# Mutating a minibinder against the flagellar secretion chaperone FliS

The target was the flagellar secretion chaperone FliS, from Bacillales.

Target sequence: MIGGNSVNPSEIYQRNQVTTARPEELTLMLYNGGIKFLQQAKAAIDKKDIAKAHSHITRVQDIVTELMVTLNMDYEISKTILPLYEYMKRRLIEANMAKDSEILNEIEGMFQELRTTWAQAMKQAKSV

Starting binder sequence: MTPAEYERQKALLADDPDAFWEVLREWSAKVDFDGDESTDEDTDIIETWAELLEIYFGAERARQ

Every structure and binding outcome described here was computed, not measured.

## Trial 1: Ile46→Trp

Ile46, in the binder's third helix, rested against target Phe37 and was replaced by tryptophan. The predicted interaction between the target and this variant was essentially unaffected, so the starting design remained the parent, the design on which the next mutation was made.

The binder shifted, and Trp46 lay against target Lys36, while binder Leu53 picked up Phe37. The larger ring apparently traded contacts without a net gain.

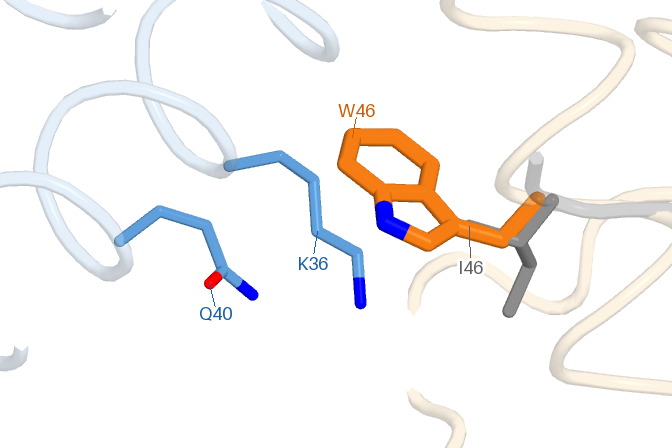
Ile46→Trp near target Lys36 and Gln40, with the old binder laid onto the new pose, the old side chain gray, the new one orange and target residues blue. Here and below, any dashes link polar atoms that lie close in one sampled model; only those that persist from model to model count as bonds in the text.

## Trial 2: Trp49→Leu

Leucine replaced Trp49, a third-helix residue that covered target Met29, Gly33 and Phe37. With this mutation applied, contact with the target was expected to weaken, and the parent was kept.

The variant could not be placed reliably on the target. Glycine leaves a hollow on a helix surface, and a broad indole ring probably filled the one at target Gly33 as a smaller side chain could not.

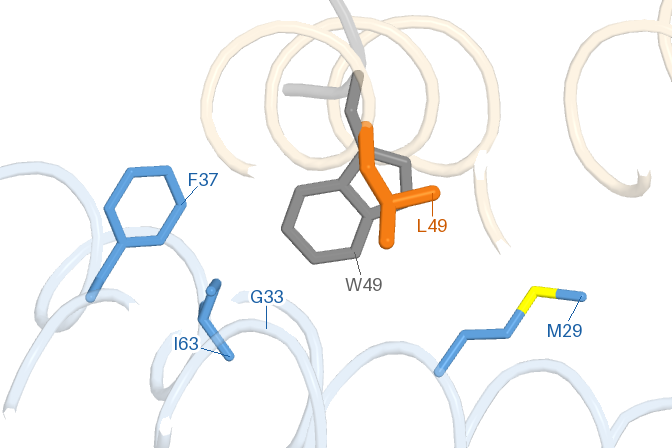
Trp49→Leu with target Met29, Gly33, Phe37 and Ile63.

## Trial 3: Phe57→Tyr

Phe57, in the third helix, touched target Leu26, Leu30 and Glu66, and tyrosine added a hydroxyl to its ring. In terms of predicted binding, this was neither a gain nor a loss, and the parent stayed.

Tyr57 kept only the contact with target Glu66. The more polar ring may have suited the leucines less well, though at no evident cost.

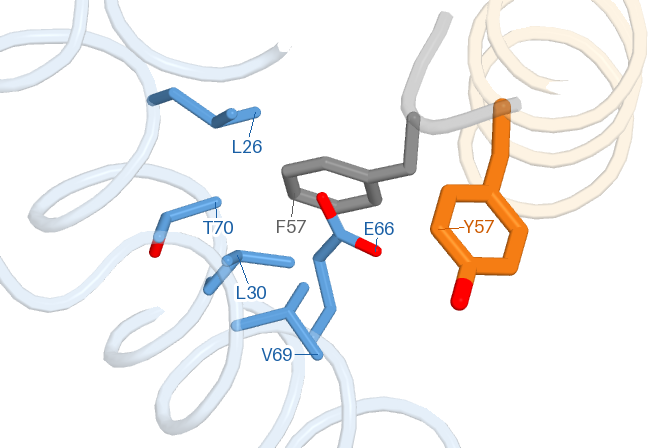
Phe57→Tyr with target Leu26, Leu30, Glu66, Val69 and Thr70.

## Trial 4: Asp15→Asn

Asp15, in the first helix, had no stable contact with the target and was changed to its neutral amide. The mutation seemed not to matter for modelled binding and was not kept.

Asn15 made no lasting contact either, suggesting that this charge lay too far from the interface to count.

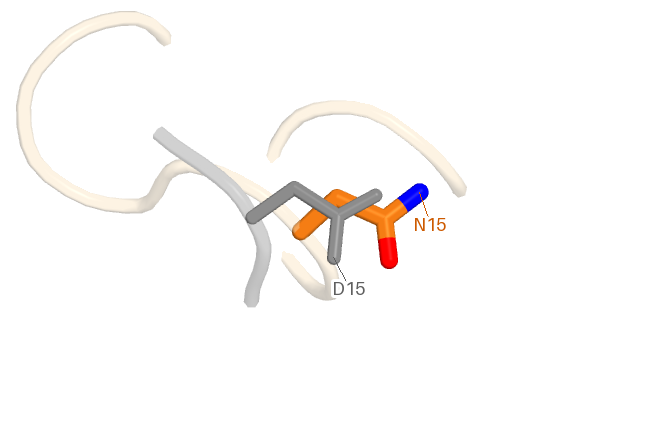
Asp15→Asn, with no target residue near enough to be drawn.

## Trial 5: Trp49→Ser

Small, polar serine replaced the tryptophan lying across target Met29, Gly33 and Phe37. Carrying Trp49→Ser, the binder was predicted to bind worse than the parent, so tryptophan stayed.

Again, no trustworthy pose emerged. Since leucine had also fallen short, the position probably needed a large, flat surface as well as hydrophobicity.

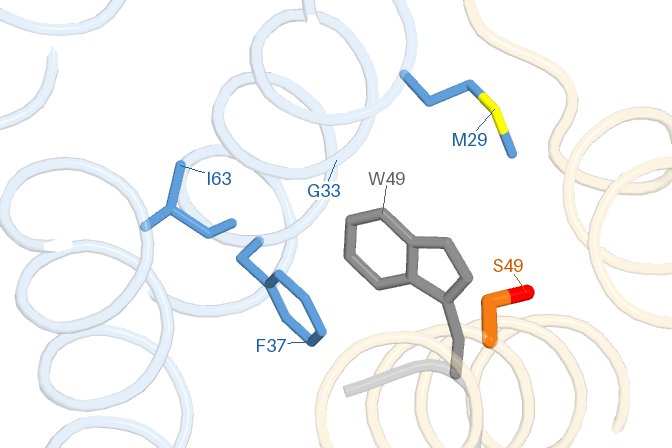
Trp49→Ser with target Met29, Gly33, Phe37 and Ile63.

## Trial 6: Ile46→Leu

Ile46, the binder's contact with target Phe37, was exchanged for its isomer leucine. In the computational screen, this was predicted to strengthen binding greatly, and the variant became the parent.

Leu46 retained target Phe37 and also reached Lys36 and Gln40. Elsewhere, binder Phe33 gained a backbone hydrogen bond with target Lys36 and binder Asp40 a salt bridge with target Lys52, while binder Leu53 left target Leu30. Leucine branches one carbon farther from the backbone than isoleucine, which may have put its bulk where this patch could accommodate it.

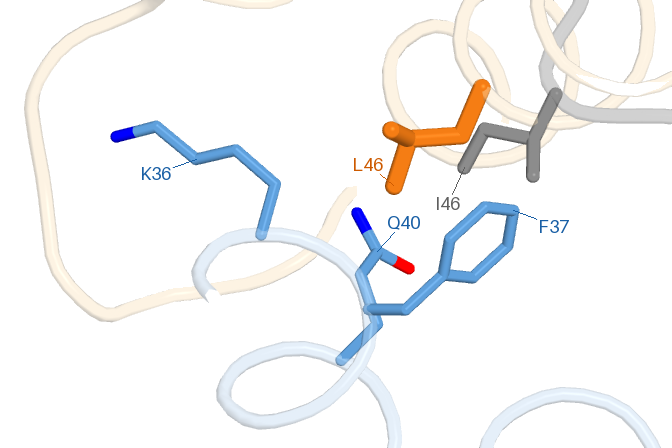
Ile46→Leu with target Lys36, Phe37 and Gln40.

## Trial 7: Phe33→Glu

Glutamate replaced Phe33, a second-helix residue that leaned on target Lys36 and shared a backbone hydrogen bond with it. The computed interaction with the target was about the same, and the parent was retained.

Glu33 found no steady partner, despite the lysine's opposite charge. The contacts of Phe33 therefore appeared dispensable.

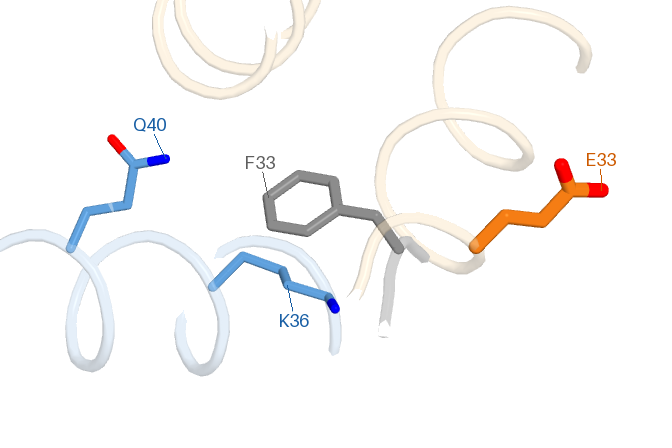
Phe33→Glu with target Lys36 and Gln40.

## Trial 8: Asp18→Lys

Asp18, in the second helix, sat against target Thr20 and hydrogen-bonded to its side chain and backbone. When lysine was put in its place, contact with the target was expected to weaken sharply, and the mutation was dropped.

Lys18 held no stable contact. A short carboxylate can accept hydrogen bonds from both a hydroxyl and a backbone amide, a role that long, positive lysine presumably could not fill.

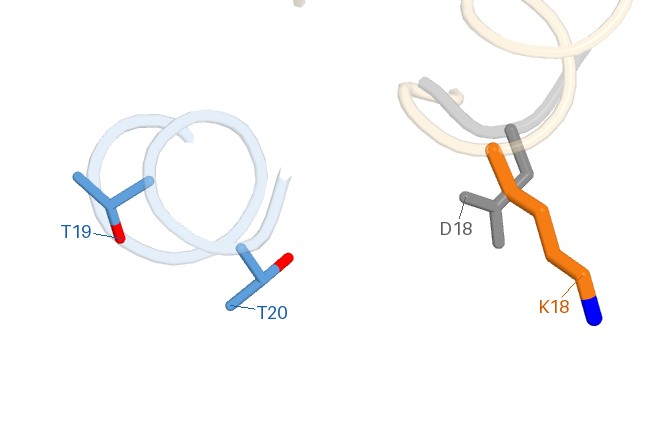
Asp18→Lys with target Thr19 and Thr20.

## Trial 9: Gln64→Lys

Gln64, the binder's last residue, only grazed target Asn16 and was changed to lysine. For predicted binding, this was a step backward from the parent, which was kept.

Lys64 had no consistent partner. Binder Phe57 gained contact with target Thr70, and binder Asp40 lost its salt bridge with target Lys52. That loss may have mattered, but the contacts did not explain how a terminal mutation would cause it.

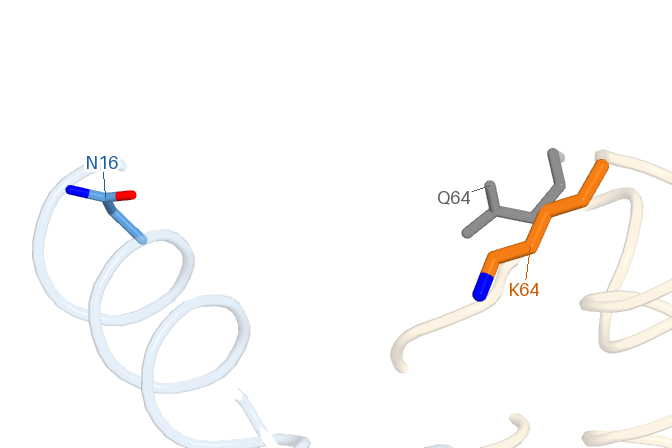
Gln64→Lys with target Asn16.

## Trial 10: Leu46→Asp

Aspartate replaced Leu46, which nestled among target Lys36, Phe37 and Gln40. The mutation seemed to hurt modelled binding severely and was discarded.

Asp46 formed a salt bridge with target Lys36 and a hydrogen bond with Gln40, but no longer covered Phe37. The binder shifted, gaining some contacts and losing others, including the bridge from its Asp40 to target Lys52. The new polar bonds probably could not repay the lost nonpolar packing and the cost of stripping water from a carboxylate.

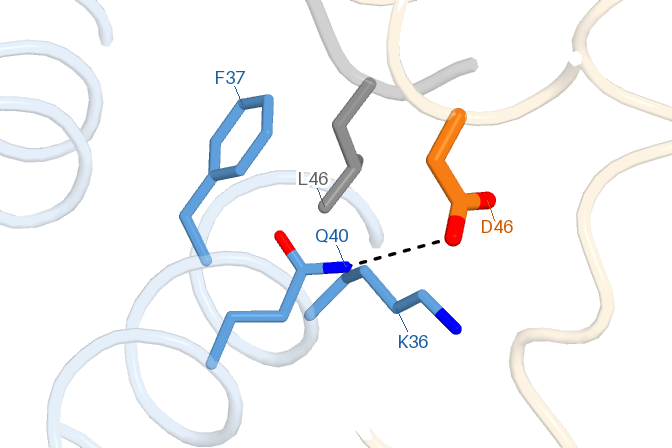
Leu46→Asp with target Lys36, Phe37 and Gln40.

## Trial 11: Glu54→Ile

Glu54, in the third helix, formed a salt bridge with target Arg59. Carrying isoleucine there, the binder was predicted to bind far worse than the parent, so glutamate stayed.

Ile54 scarcely reached the arginine. The pose moved, and the binder's second helix lost contacts with target Glu25, Met29 and Lys36. The charge pair may thus have helped to position the whole binder.

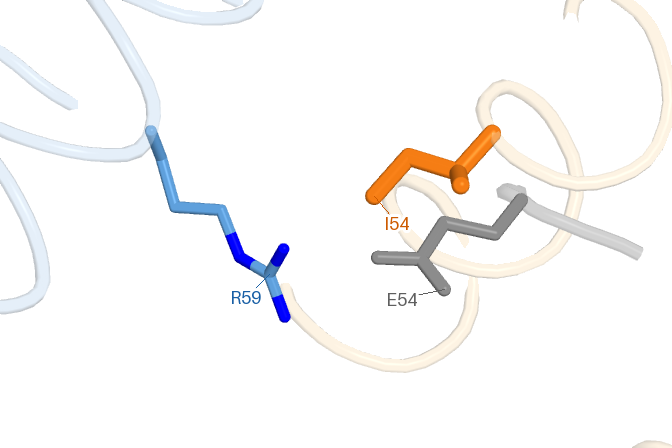
Glu54→Ile with target Arg59.

## Trial 12: Asp18→Ser

Serine replaced Asp18, the hydrogen-bonding partner of target Thr20. The screen predicted weaker binding, and the parent stood.

Ser18 made no lasting contact. Binder Tyr56 gained target Thr19, while binder Leu24 lost target Met29. Serine probably lacked the reach and charge to stand in for aspartate. Its penalty was smaller than that of lysine, perhaps because it brought no positive charge near target Arg22.

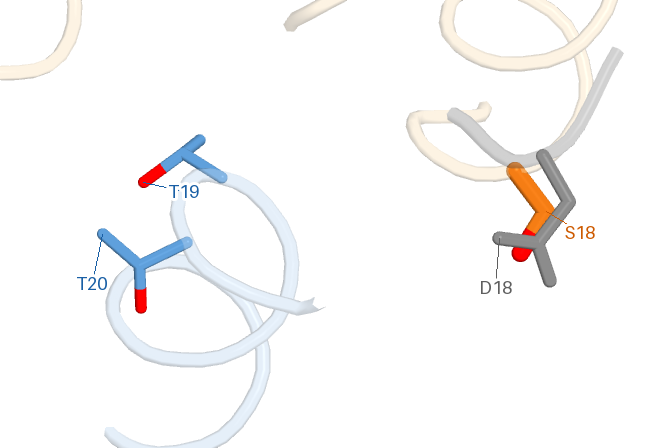
Asp18→Ser with target Thr19 and Thr20.

## Trial 13: Leu46→Val

Leu46, in contact with target Lys36, Phe37 and Gln40, was shortened to valine. The predicted interaction with the target suffered badly, and leucine was retained.

Val46 touched only target Phe37, as isoleucine had. The binder shifted and lost the bonds to target Lys36 and Lys52 that had arrived with leucine. Valine and isoleucine both branch next to the backbone, which suggested that shape and reach mattered here beyond nonpolar character.

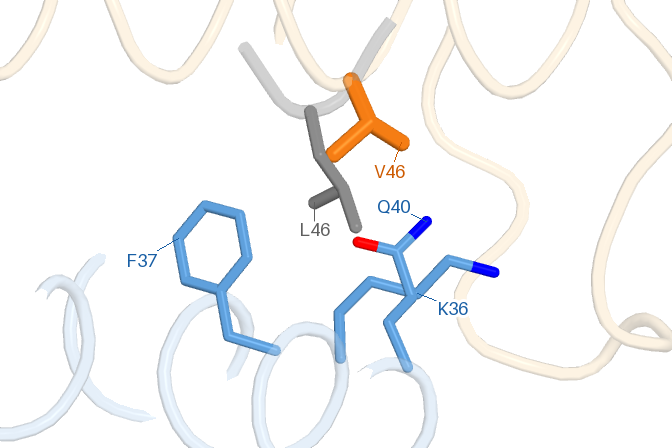
Leu46→Val with target Lys36, Phe37 and Gln40.

## Trial 14: Asp34→Val

Asp34, in the loop between the binder's second and third helices, had no steady target contact. With valine in its place, contact with the target was expected to strengthen, and this variant became the parent.

Val34 lay against target Lys36 and Gln40 and made a backbone hydrogen bond with Lys36. Binder Gly35 and Glu37 gained backbone hydrogen bonds with target Gln40, as did binder Ser38 with target Lys52, while binder Phe33 and Thr43 lost bonds to the target. Replacing a water-loving carboxylate with a nonpolar group may have let the loop settle closer.

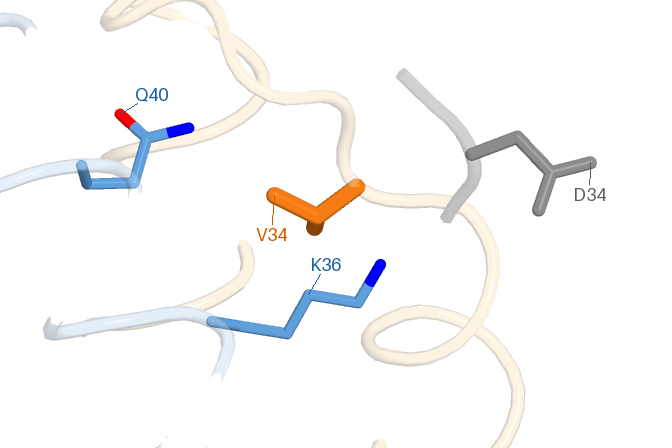
Asp34→Val with target Lys36 and Gln40, the old binder laid onto the new pose.

## Trial 15: Thr43→Leu

Leucine replaced Thr43, a third-helix residue that lightly brushed target Gln40, Lys52 and His56. In terms of computed binding, this was a large step backward, and it was not carried forward.

Leu43 pressed against target Gln40, but the pose shifted, and binder Ser38 and Asp40 lost their bonds to target Lys52. The bulkier side chain may have acted as a wedge in a tight, polar spot.

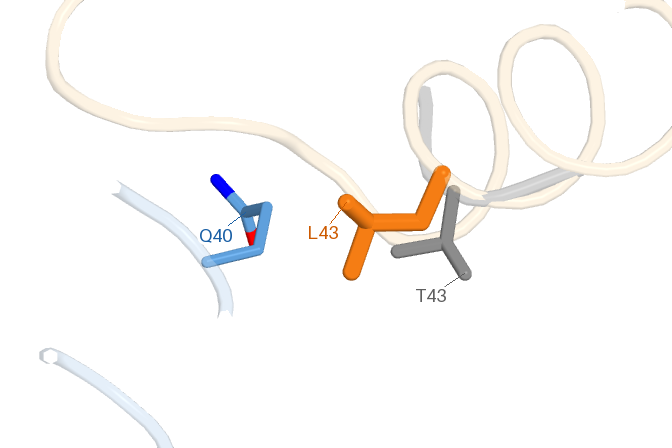
Thr43→Leu with target Gln40, the old binder laid onto the new pose.

## Trial 16: Asp42→Asn

Asp42, in the third helix, made only glancing contact with target Gln40 and was changed to asparagine. The mutation seemed to help predicted binding, and the variant became the parent.

Asn42 touched that glutamine just as lightly, and binder Ser38 lost hydrogen bonds with target Gln40 and Lys52, so the contacts did not explain the gain. Removing a charge may have eased repulsion within this very acidic stretch of the binder.

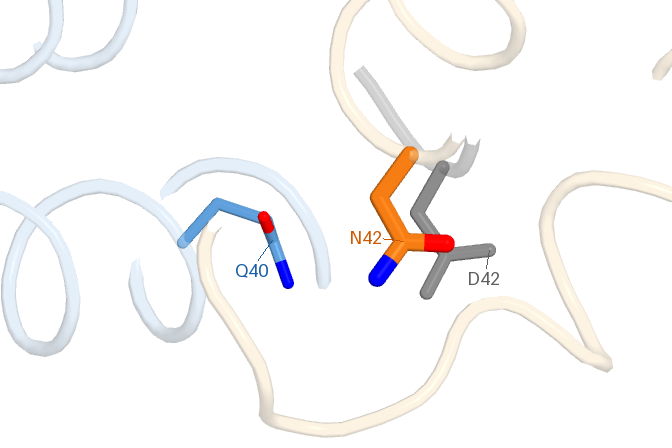
Asp42→Asn with target Gln40.

## Trial 17: Thr39→Ser

Thr39, in the binder's loop, skimmed target Gln40 and Lys52. Carrying serine instead, the binder was predicted to bind like the parent, which was kept.

Ser39 made the same faint contacts, so the missing methyl group probably contributed little. Binder Trp21 lost its hold on target Glu25 without an evident penalty.

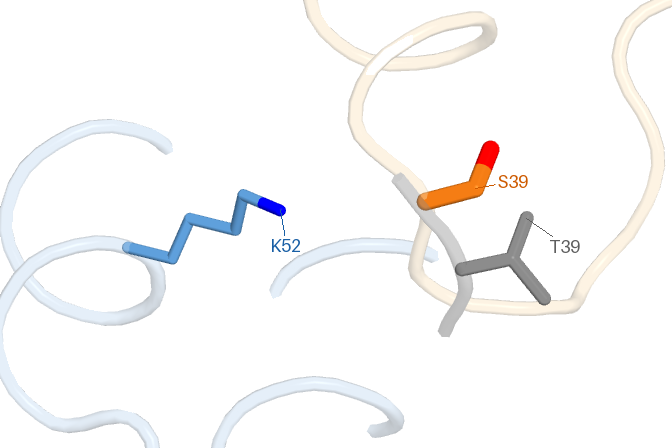
Thr39→Ser with target Lys52.

## The resulting design

The best design carried Asp34→Val + Asp42→Asn + Ile46→Leu. It was predicted to bind far better than the starting design, and its interface was modelled with confidence.

Final binder sequence: MTPAEYERQKALLADDPDAFWEVLREWSAKVDFVGDESTDENTDILETWAELLEIYFGAERARQ

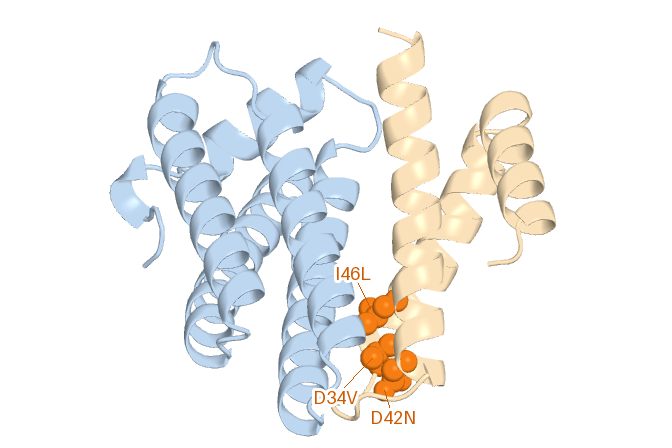
The whole final complex, with the target pale blue, the binder pale orange and the side chains that differ from the start as orange spheres.

## What FliS wants from a binder

The predictions favored a nonpolar core with closely matched shapes. Binder position 49 did best with tryptophan over target Met29, Gly33 and Phe37. Position 46 did best with leucine against target Lys36, Phe37 and Gln40, ahead of bulkier, beta-branched or acidic alternatives. Binder Trp21, Leu24, Tyr56 and Phe57 extended the core around target Leu26, Met29 and Leu30, although of these only Phe57 was varied, and it tolerated tyrosine.

Around the core, the predictions favored acidic residues where they had definite partners. Binder Glu54 paired with target Arg59, and binder Asp18 engaged target Thr20 in an earlier parent and Arg22 in the final model. The bridge from binder Asp40 to target Lys52 was never tested directly, but every variant that lost it fared worse. At binder positions 34 and 42, where aspartate had no firm partner, neutral valine and asparagine were preferred, respectively.

The changes to avoid, by these predictions, were shrinking binder Trp49, shortening or charging Leu46, removing the carboxylate of Asp18 or Glu54, putting a bulky nonpolar side chain at position 43, and ending the chain with lysine.